Researcher: The site centres on a valine at the end of a helix, just before a proline-bearing loop, in a BON domain-containing protein from Planctomycetota. The target sequence is: MQEESQSTDLCDRVQASLDRIVDISDFVCEQMSEGHVTISGRVASREESLMCGITARVIPGVSRVVNRIKARRQR

The starting nanobody, numbered sequentially rather than by an antibody scheme, is: EVQLVESGGGVVQPGGSLRLSCAASGSSFSTNTMAWYRQAPGKQRELVALITPAGIPASADSVKGRFTISRVNAKDTVYLQMNSLRPEDTALYYCYMLRKVGGEELPYWGQGTLVTVSS

Modelled complex:
């Protein structure tokens, strides 16, 4: 019923780069296939969510990003 | 063929400034995300800053407030203005383009320009 994840090396690089660019809480990166990542978490604004997807896409080894990072309300 | 040529590196004292340039040829520059990476001796290559086709920048926390990325699409050129330089900024700085070709996005790298911050 459950598939084992084989590698997180790409996701380690994605996380390291995003942590340097945007403050993300509850960040999760999952490699769906070679070069394919899904990222999720919470950021302060919609602009920061969009920037997360752009930043992930420029990381060497990433060919496709599914961006599920959500913006928090400021309250 | 896409070529990226960096220039503007050199030796500078701590607190000094440098402006790096990266001229692109052989591509539709204006539609591509551009970035600067750097690699210090013994370290992995790291993202310094990026700029979208629309001109929206982002920078690594370690350089925010000191480095500014910009682009001039009419010149097919991206820049990195580096102020308040510190010894830890010493690295080979690479220009990077994420070039759209049909339905694909392909990475391109320059050869690098060396920045040395020392007395």
């Amino acid at each position: 019923m459950q598939e084992e994840s084989q590698s997180t090396d790409l996701c380690d690089r994605v996380q390291a780069s995003l942590d340097r660019i945007v403050d993300i809480s509850d960040f999760v990166c999952e490699q769906m296939s070679e070069g394919h990542v899904t990222i999720s978490g919470r950021v302060a604004s919609r602009e920061e969510s969009l920037m997360c997807g752009i930043t992930a896409r420029v990381i060497p080894g990433v060919s496709r990003v599914v961006n599920r990072i959500k913006a928090r309300r400021q309250r | 063929e896409v070529q990226l040529v960096e220039s503007g590196g050199g030796v500078v004292q701590p607190g000094g400034s440098l402006r790096l340039s990266c001229a692109a040829s052989g591509s539709s520059f204006s539609t591509n995300t551009m970035a600067w990476y750097r690699q210090a001796p013994g370290k992995q290559r790291e993202l310094v800053a990026l700029i979208t086709p629309a001109g929206i920048p982002a920078s690594a926390d370690s350089v925010k407030g000191r480095f500014t990325i910009s682009r001039v699409n009419a010149k097919d050129t991206v820049y990195l203005q580096m102020n308040s330089l510190r010894p830890e900024d010493t690295a080979l700085y690479y220009c990077y383009m994420l070039r759209k070709v049909g339905g694909e996005e392909l990475p391109y790298w320059g050869q690098g320009t060396l920045v040395t911050v020392s007395s």

How do they meet?

Modeller: Every structure and outcome here is a computed prediction, with no binding measured. That valine, target V58, touches binder T33, Y96 and L98, and its backbone takes hydrogen bonds from binder Y37 and Y96. CDR2 covers target M51, I54 and T55 on the same helix, while the framework reaches target R20, I21 and P60.

Researcher: The first round is T33M, in CDR1. Suppose I claim it binds better than the starting design. Do you agree?

Modeller: I disagree; it is predicted to bind worse. The threonine rests against target V58, whereas the methionine variant has no reliable placement on the target. A long, flexible side chain may fit this spot poorly despite being hydrophobic. The start remains our working design.

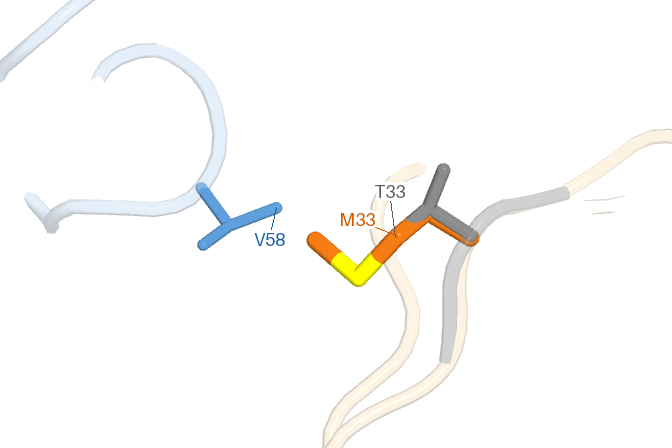
T33M laid onto the earlier pose beside target V58, with the old side chain gray, the new one orange and the target's residues blue. Each close-up shows one of several predicted models, with close polar atoms joined by dashes; the description keeps to bonds found in a majority of the models.

Researcher: What is I56V, in CDR2, likely to do to binding?

Modeller: Likely nothing, by the prediction. The isoleucine only grazes target E47 and M51, and the valine sits against E47. Trimming a carbon from a side chain that is hardly engaged seems to matter little. We keep isoleucine.

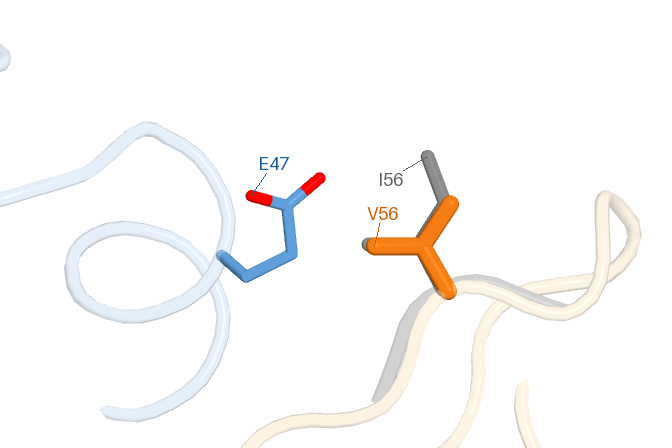
I56V near target E47, with the old binder laid onto the new pose.

Researcher: Is binding enhanced by I56W?

Modeller: Yes, it is predicted to be enhanced. Where isoleucine hardly reaches the helix, tryptophan lies across target E47, L50, M51 and I54 and hydrogen-bonds to E47. Its broad ring probably shields that largely nonpolar patch from water. I56W enters the working design.

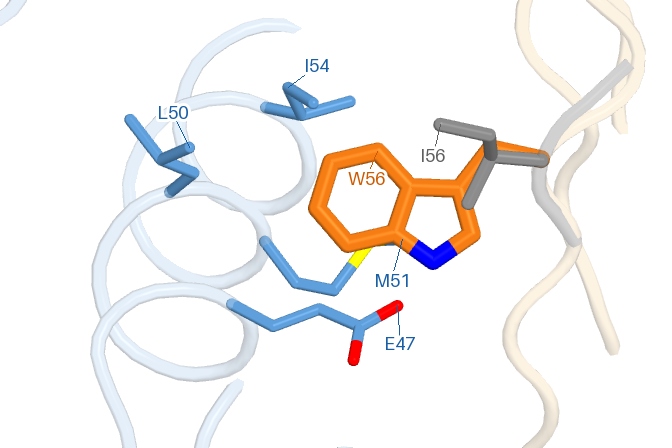
I56W with target E47, L50, M51 and I54.

Researcher: Would you expect W56Q to loosen the binder's hold?

Modeller: Yes, the predicted hold loosens greatly. The tryptophan covers the helix from target E47 to I54, but with glutamine no convincing complex emerges. An amide could still donate a hydrogen bond, so the missing nonpolar surface is the likelier problem. Tryptophan stays.

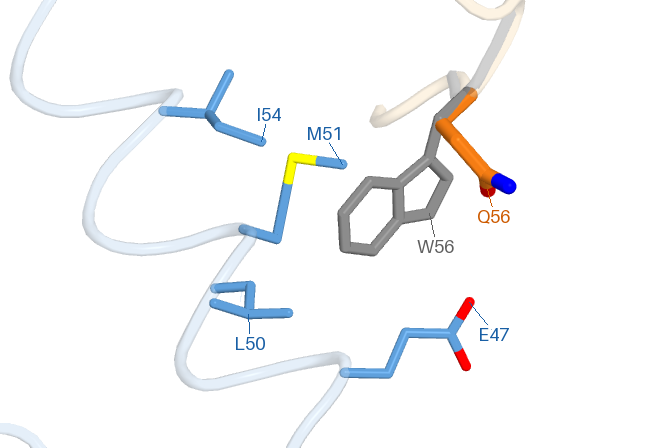
W56Q laid onto the earlier pose, beside target E47, L50, M51 and I54.

Researcher: Which way does affinity move with W56T?

Modeller: Downward, in the model. The pose is again uncertain, so there are no dependable new contacts to compare. Threonine is presumably too short to span target L50, M51 and I54 as the ring does. We leave it out.

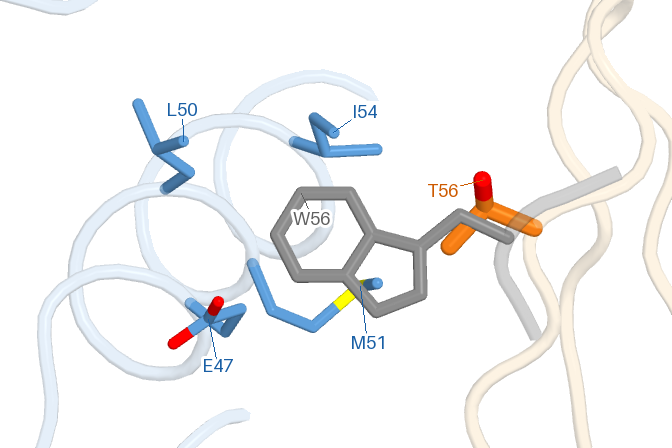
W56T with target E47, L50, M51 and I54.

Researcher: My next claim is that A58L, in CDR2, beats the working design. Agree or disagree?

Modeller: Disagree; predicted binding is far worse. Binder A58 nestles against target M51, and the leucine variant finds no trustworthy pose. The two surfaces may be close enough here that a methyl group fits and a leucine pushes them apart. Alanine remains.

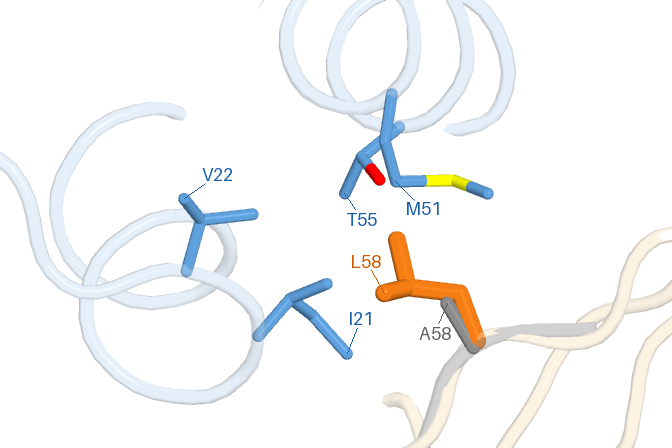
A58L laid onto the earlier pose, among target I21, V22, M51 and T55.

Researcher: Back in CDR1, what would T33I probably do?

Modeller: It should enhance binding considerably, according to the prediction. Isoleucine touches target V58 just as threonine does, while binder E105 stops packing against target R57. The contacts alone don't explain so large a gain. My inference is that isoleucine keeps threonine's branching near the backbone, which methionine lacks, while offering the valine hydrocarbon in place of a hydroxyl. The working design is now T33I/I56W.

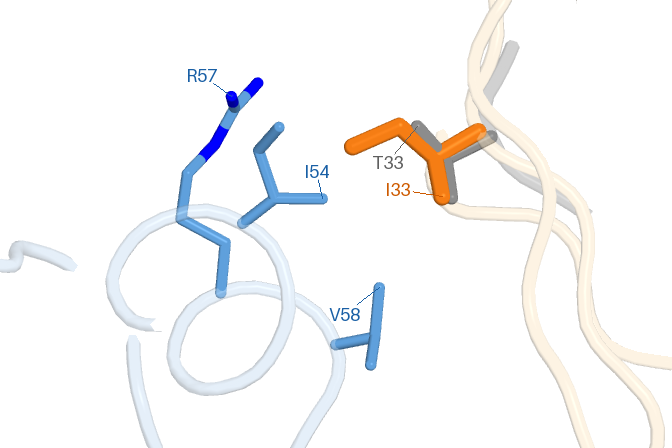
T33I with target I54, R57 and V58.

Researcher: Does S59V, in CDR2, enhance binding?

Modeller: No, predicted binding is essentially unaltered. Serine and valine both just brush target R20 and I21. Extra hydrophobic surface probably earns little where it is not buried against the target. We keep serine.

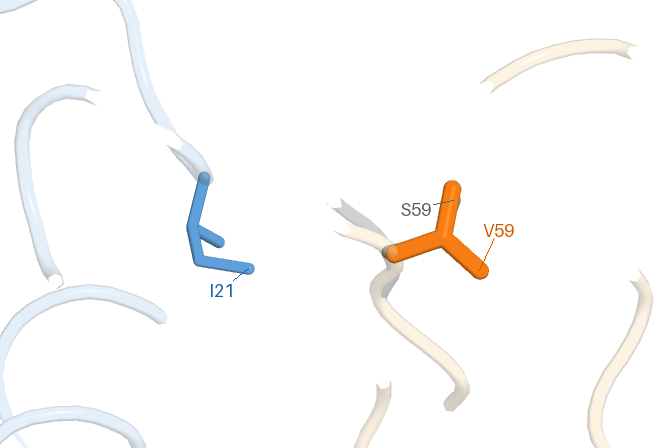
S59V near target I21.

Researcher: Would Y96H, in CDR3, weaken the grip?

Modeller: Yes, the modelled grip is much weaker. The tyrosine leans on target V58 and hydrogen-bonds to its backbone, while the histidine variant cannot be placed with confidence. A shorter, more polar ring may be unable to do either job well. Tyrosine is retained.

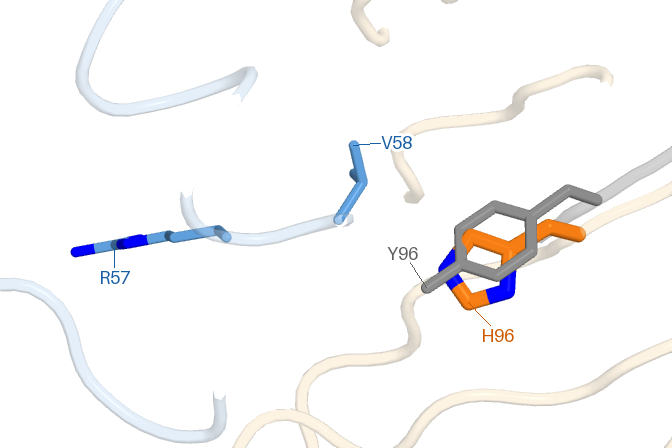
Y96H with target R57 and V58.

Researcher: Where does affinity go with W56H?

Modeller: Sharply downward, as predicted. In the current design the tryptophan packs against target E47, L50, M51 and I54, though its hydrogen bond no longer appears. Histidine makes no consistent contact with the target. Being aromatic is apparently not enough without the size and nonpolar area, so tryptophan stays.

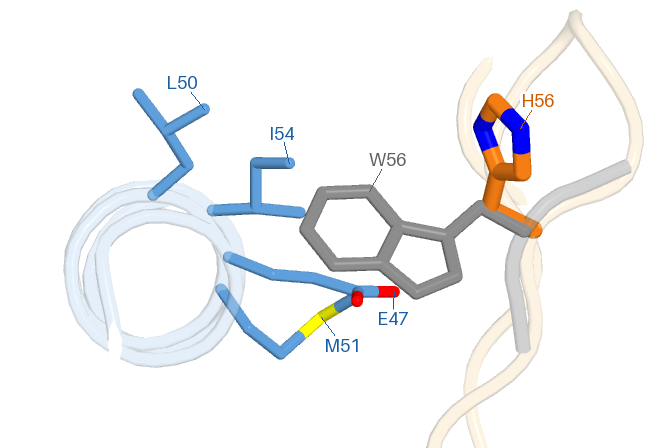
W56H with target E47, L50, M51 and I54.

Researcher: Say I claim that L50K, in the binder's CDR2, is an improvement. Would you agree?

Modeller: No, it is expected to bind far worse. The binder's leucine sits on target M51, I54 and T55, and with lysine the model settles on no credible arrangement. Burying a charge against that uncharged stretch of helix would probably be costly. We keep leucine.

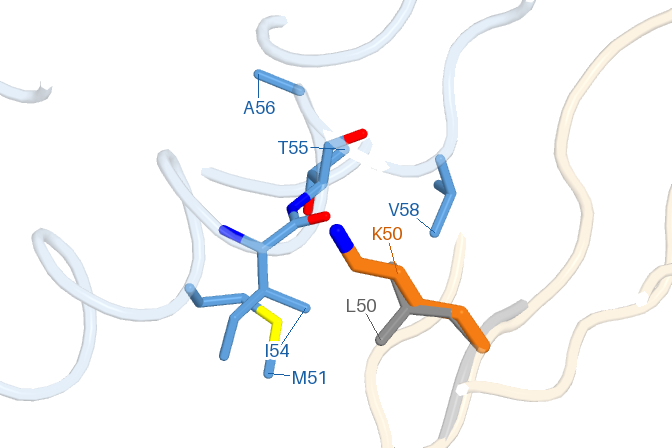
Binder L50K laid onto the earlier pose, facing target M51, I54, T55, A56 and V58.

Researcher: What is the likely effect of W56N?

Modeller: A large drop in predicted binding. Asparagine keeps only target E47 from the tryptophan's patch, and the whole binder shifts. Binder I33 moves from target V58 to target L50. Binder Y37 now packs against V58, with its hydrogen bond switching from the backbone of V58 to that of target I54, and binder L47 leaves target I21. This suggests that the tryptophan helps fix the binder's position along the helix. The edit is not kept.

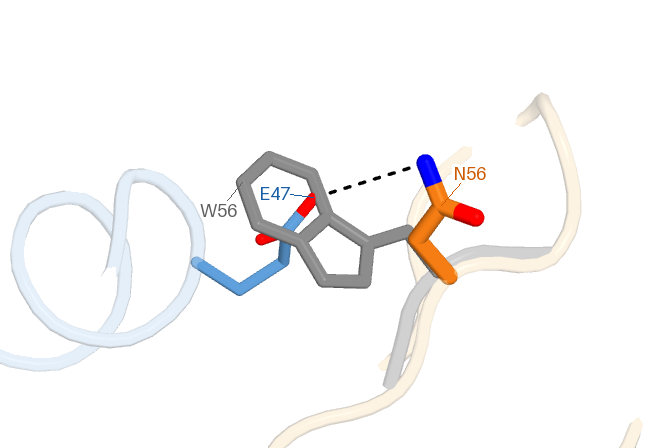
W56N near target E47, with the old binder laid onto the new pose.

Researcher: Is binding enhanced by Y96W?

Modeller: No, it is greatly diminished in the prediction. Tyrosine engages both the side chain and the backbone of target V58, whereas the tryptophan variant has no well-defined pose. The wider ring may crowd this spot, and it has no hydroxyl at its tip. With histidine also faring badly, the fit seems specific to tyrosine's shape, and we keep it.

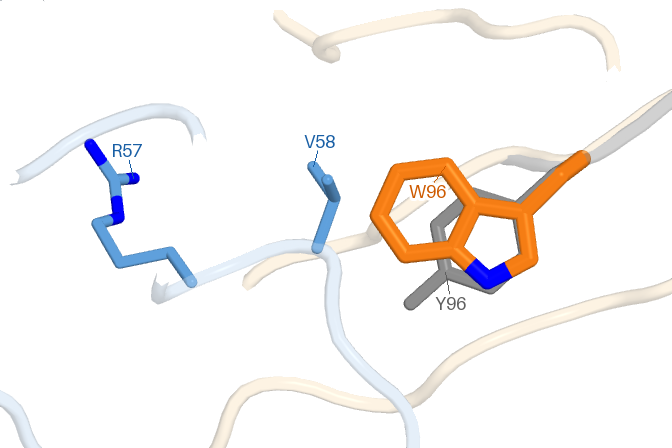
Y96W laid onto the earlier pose, beside target R57 and V58.

Researcher: Would you expect L98P, in CDR3, to loosen the hold?

Modeller: No, the predicted hold tightens. Leucine touches target R57 and V58, and proline only V58, but the surroundings adjust. Binder A35 now meets V58, binder Y96 reaches target P60, and binder V101 rests against R57. In exchange, binder L50 leaves target I54, Y96 loses its hydrogen bond to the V58 backbone, and binder E105 loses its salt bridge to R57. Proline restricts the backbone, so it may shape CDR3 for a closer fit that outweighs those losses. The working design becomes T33I/I56W/L98P.

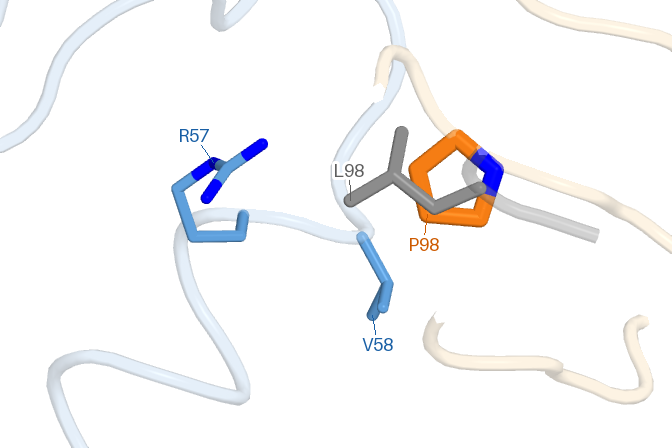
L98P with target R57 and V58.

Researcher: In which direction does P98D move affinity?

Modeller: The computed affinity falls a long way. Proline lies against target V58, and aspartate leaves the binder without a dependable pose. Although target R57 is nearby, a carboxylate is probably a poor neighbour for the valine, and the backbone restraint is gone too. Proline stays.

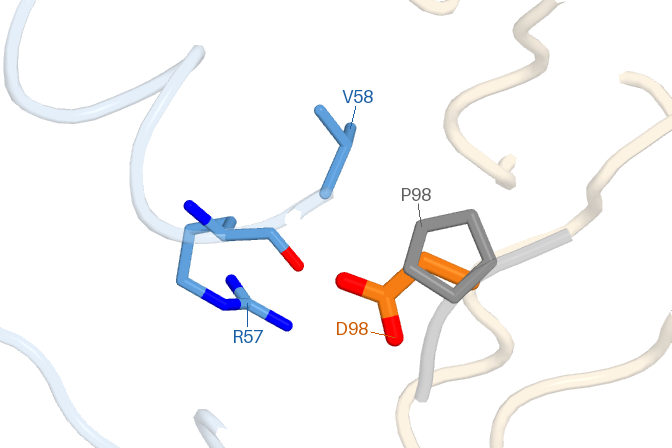
P98D laid onto the earlier pose, beside target R57 and V58.

Researcher: Here is another claim: Y96F binds better than the working design. Do you agree?

Modeller: I disagree; the prediction is far worse. Both rings pack against target V58 and P60, and the tyrosine's hydrogen bond to V58 is already absent, so the contacts don't account for the drop. The hydroxyl appears to matter in some way they do not reveal. We keep tyrosine.

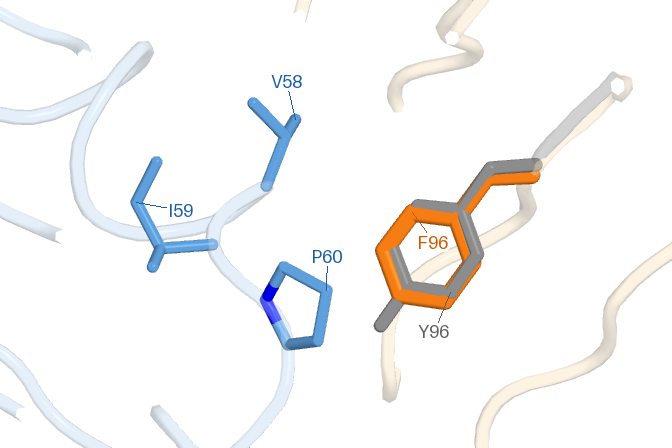
Y96F with target V58, I59 and P60.

Researcher: What is W56V likely to do?

Modeller: It is predicted to diminish binding greatly. Valine only skims target M51 and leaves the rest of the tryptophan's patch, and farther away binder D61 stops packing against target R20. Valine is about as good as the original isoleucine in the earlier round, but neither has tryptophan's reach, which suggests that a hydrophobic side chain here must also be large. The working design is unchanged.

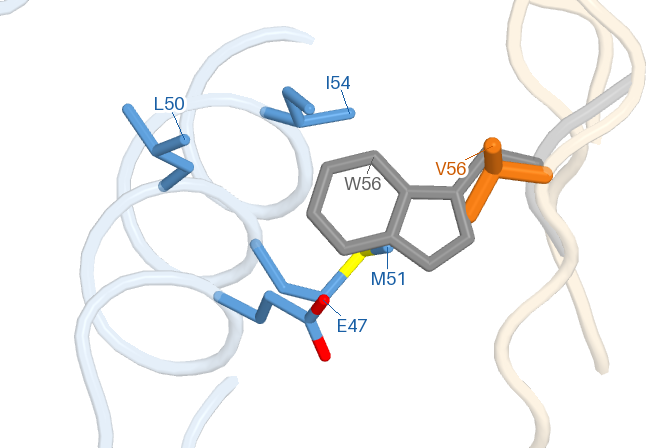
W56V with target E47, L50, M51 and I54.

Researcher: Does P98Y enhance binding?

Modeller: No, modelled binding is much reduced. Proline fits against target V58, while the tyrosine variant yields no reliable complex. The bulky ring may not fit beside the valine, and like aspartate it gives up proline's control of the backbone. Proline is retained.

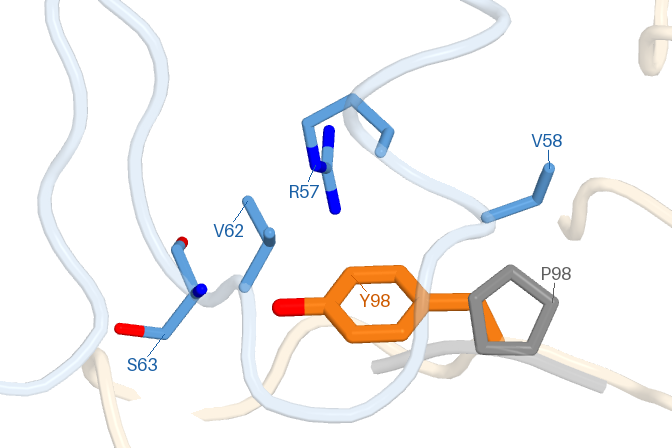
P98Y laid onto the earlier pose, near target R57, V58, V62 and S63.

Researcher: Which design comes out best overall?

Modeller: T33I/I56W/L98P, which is predicted to bind far better than the start and has a confidently modelled interface. Its sequence is: EVQLVESGGGVVQPGGSLRLSCAASGSSFSTNIMAWYRQAPGKQRELVALITPAGWPASADSVKGRFTISRVNAKDTVYLQMNSLRPEDTALYYCYMPRKVGGEELPYWGQGTLVTVSS

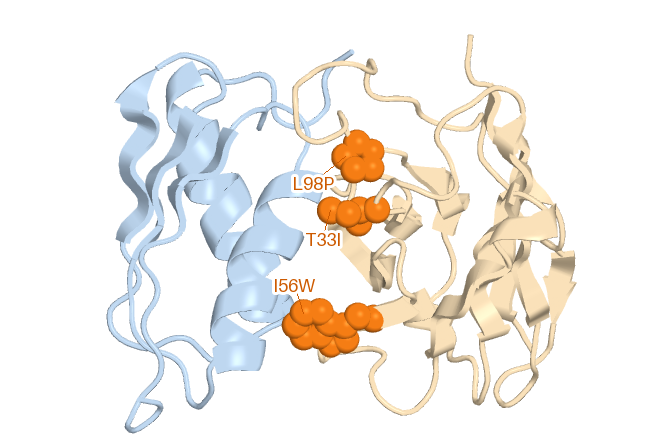
The whole final complex, with the target pale blue, the binder pale orange and the side chains that differ from the start as orange spheres.

Researcher: So what does this target want from a binder?

Modeller: The predictions favor a snug, mostly nonpolar enclosure for target V58, formed by binder I33, A35, L47, L50, Y96 and P98, with binder Y37 hydrogen-bonding to its backbone. Shape appears to count as much as hydrophobicity. The best choices tried are branched isoleucine at binder position 33, compact proline at 98, and tyrosine, hydroxyl included, at 96.

Along the helix, they favor a broad tryptophan at binder position 56 over target E47, L50, M51 and I54, with leucine at binder 50 and a small alanine at binder 58 against M51. The framework adds polar contacts, with binder E46, D61 and S62 engaging target R20 and binder K64 bonding to the backbone of target I21, although no round tests these.

The predictions argue against lysine at binder position 50, aspartate at 98, smaller or more polar replacements at 56, other aromatic rings at 96, methionine at 33, and bulky side chains at 58 or 98.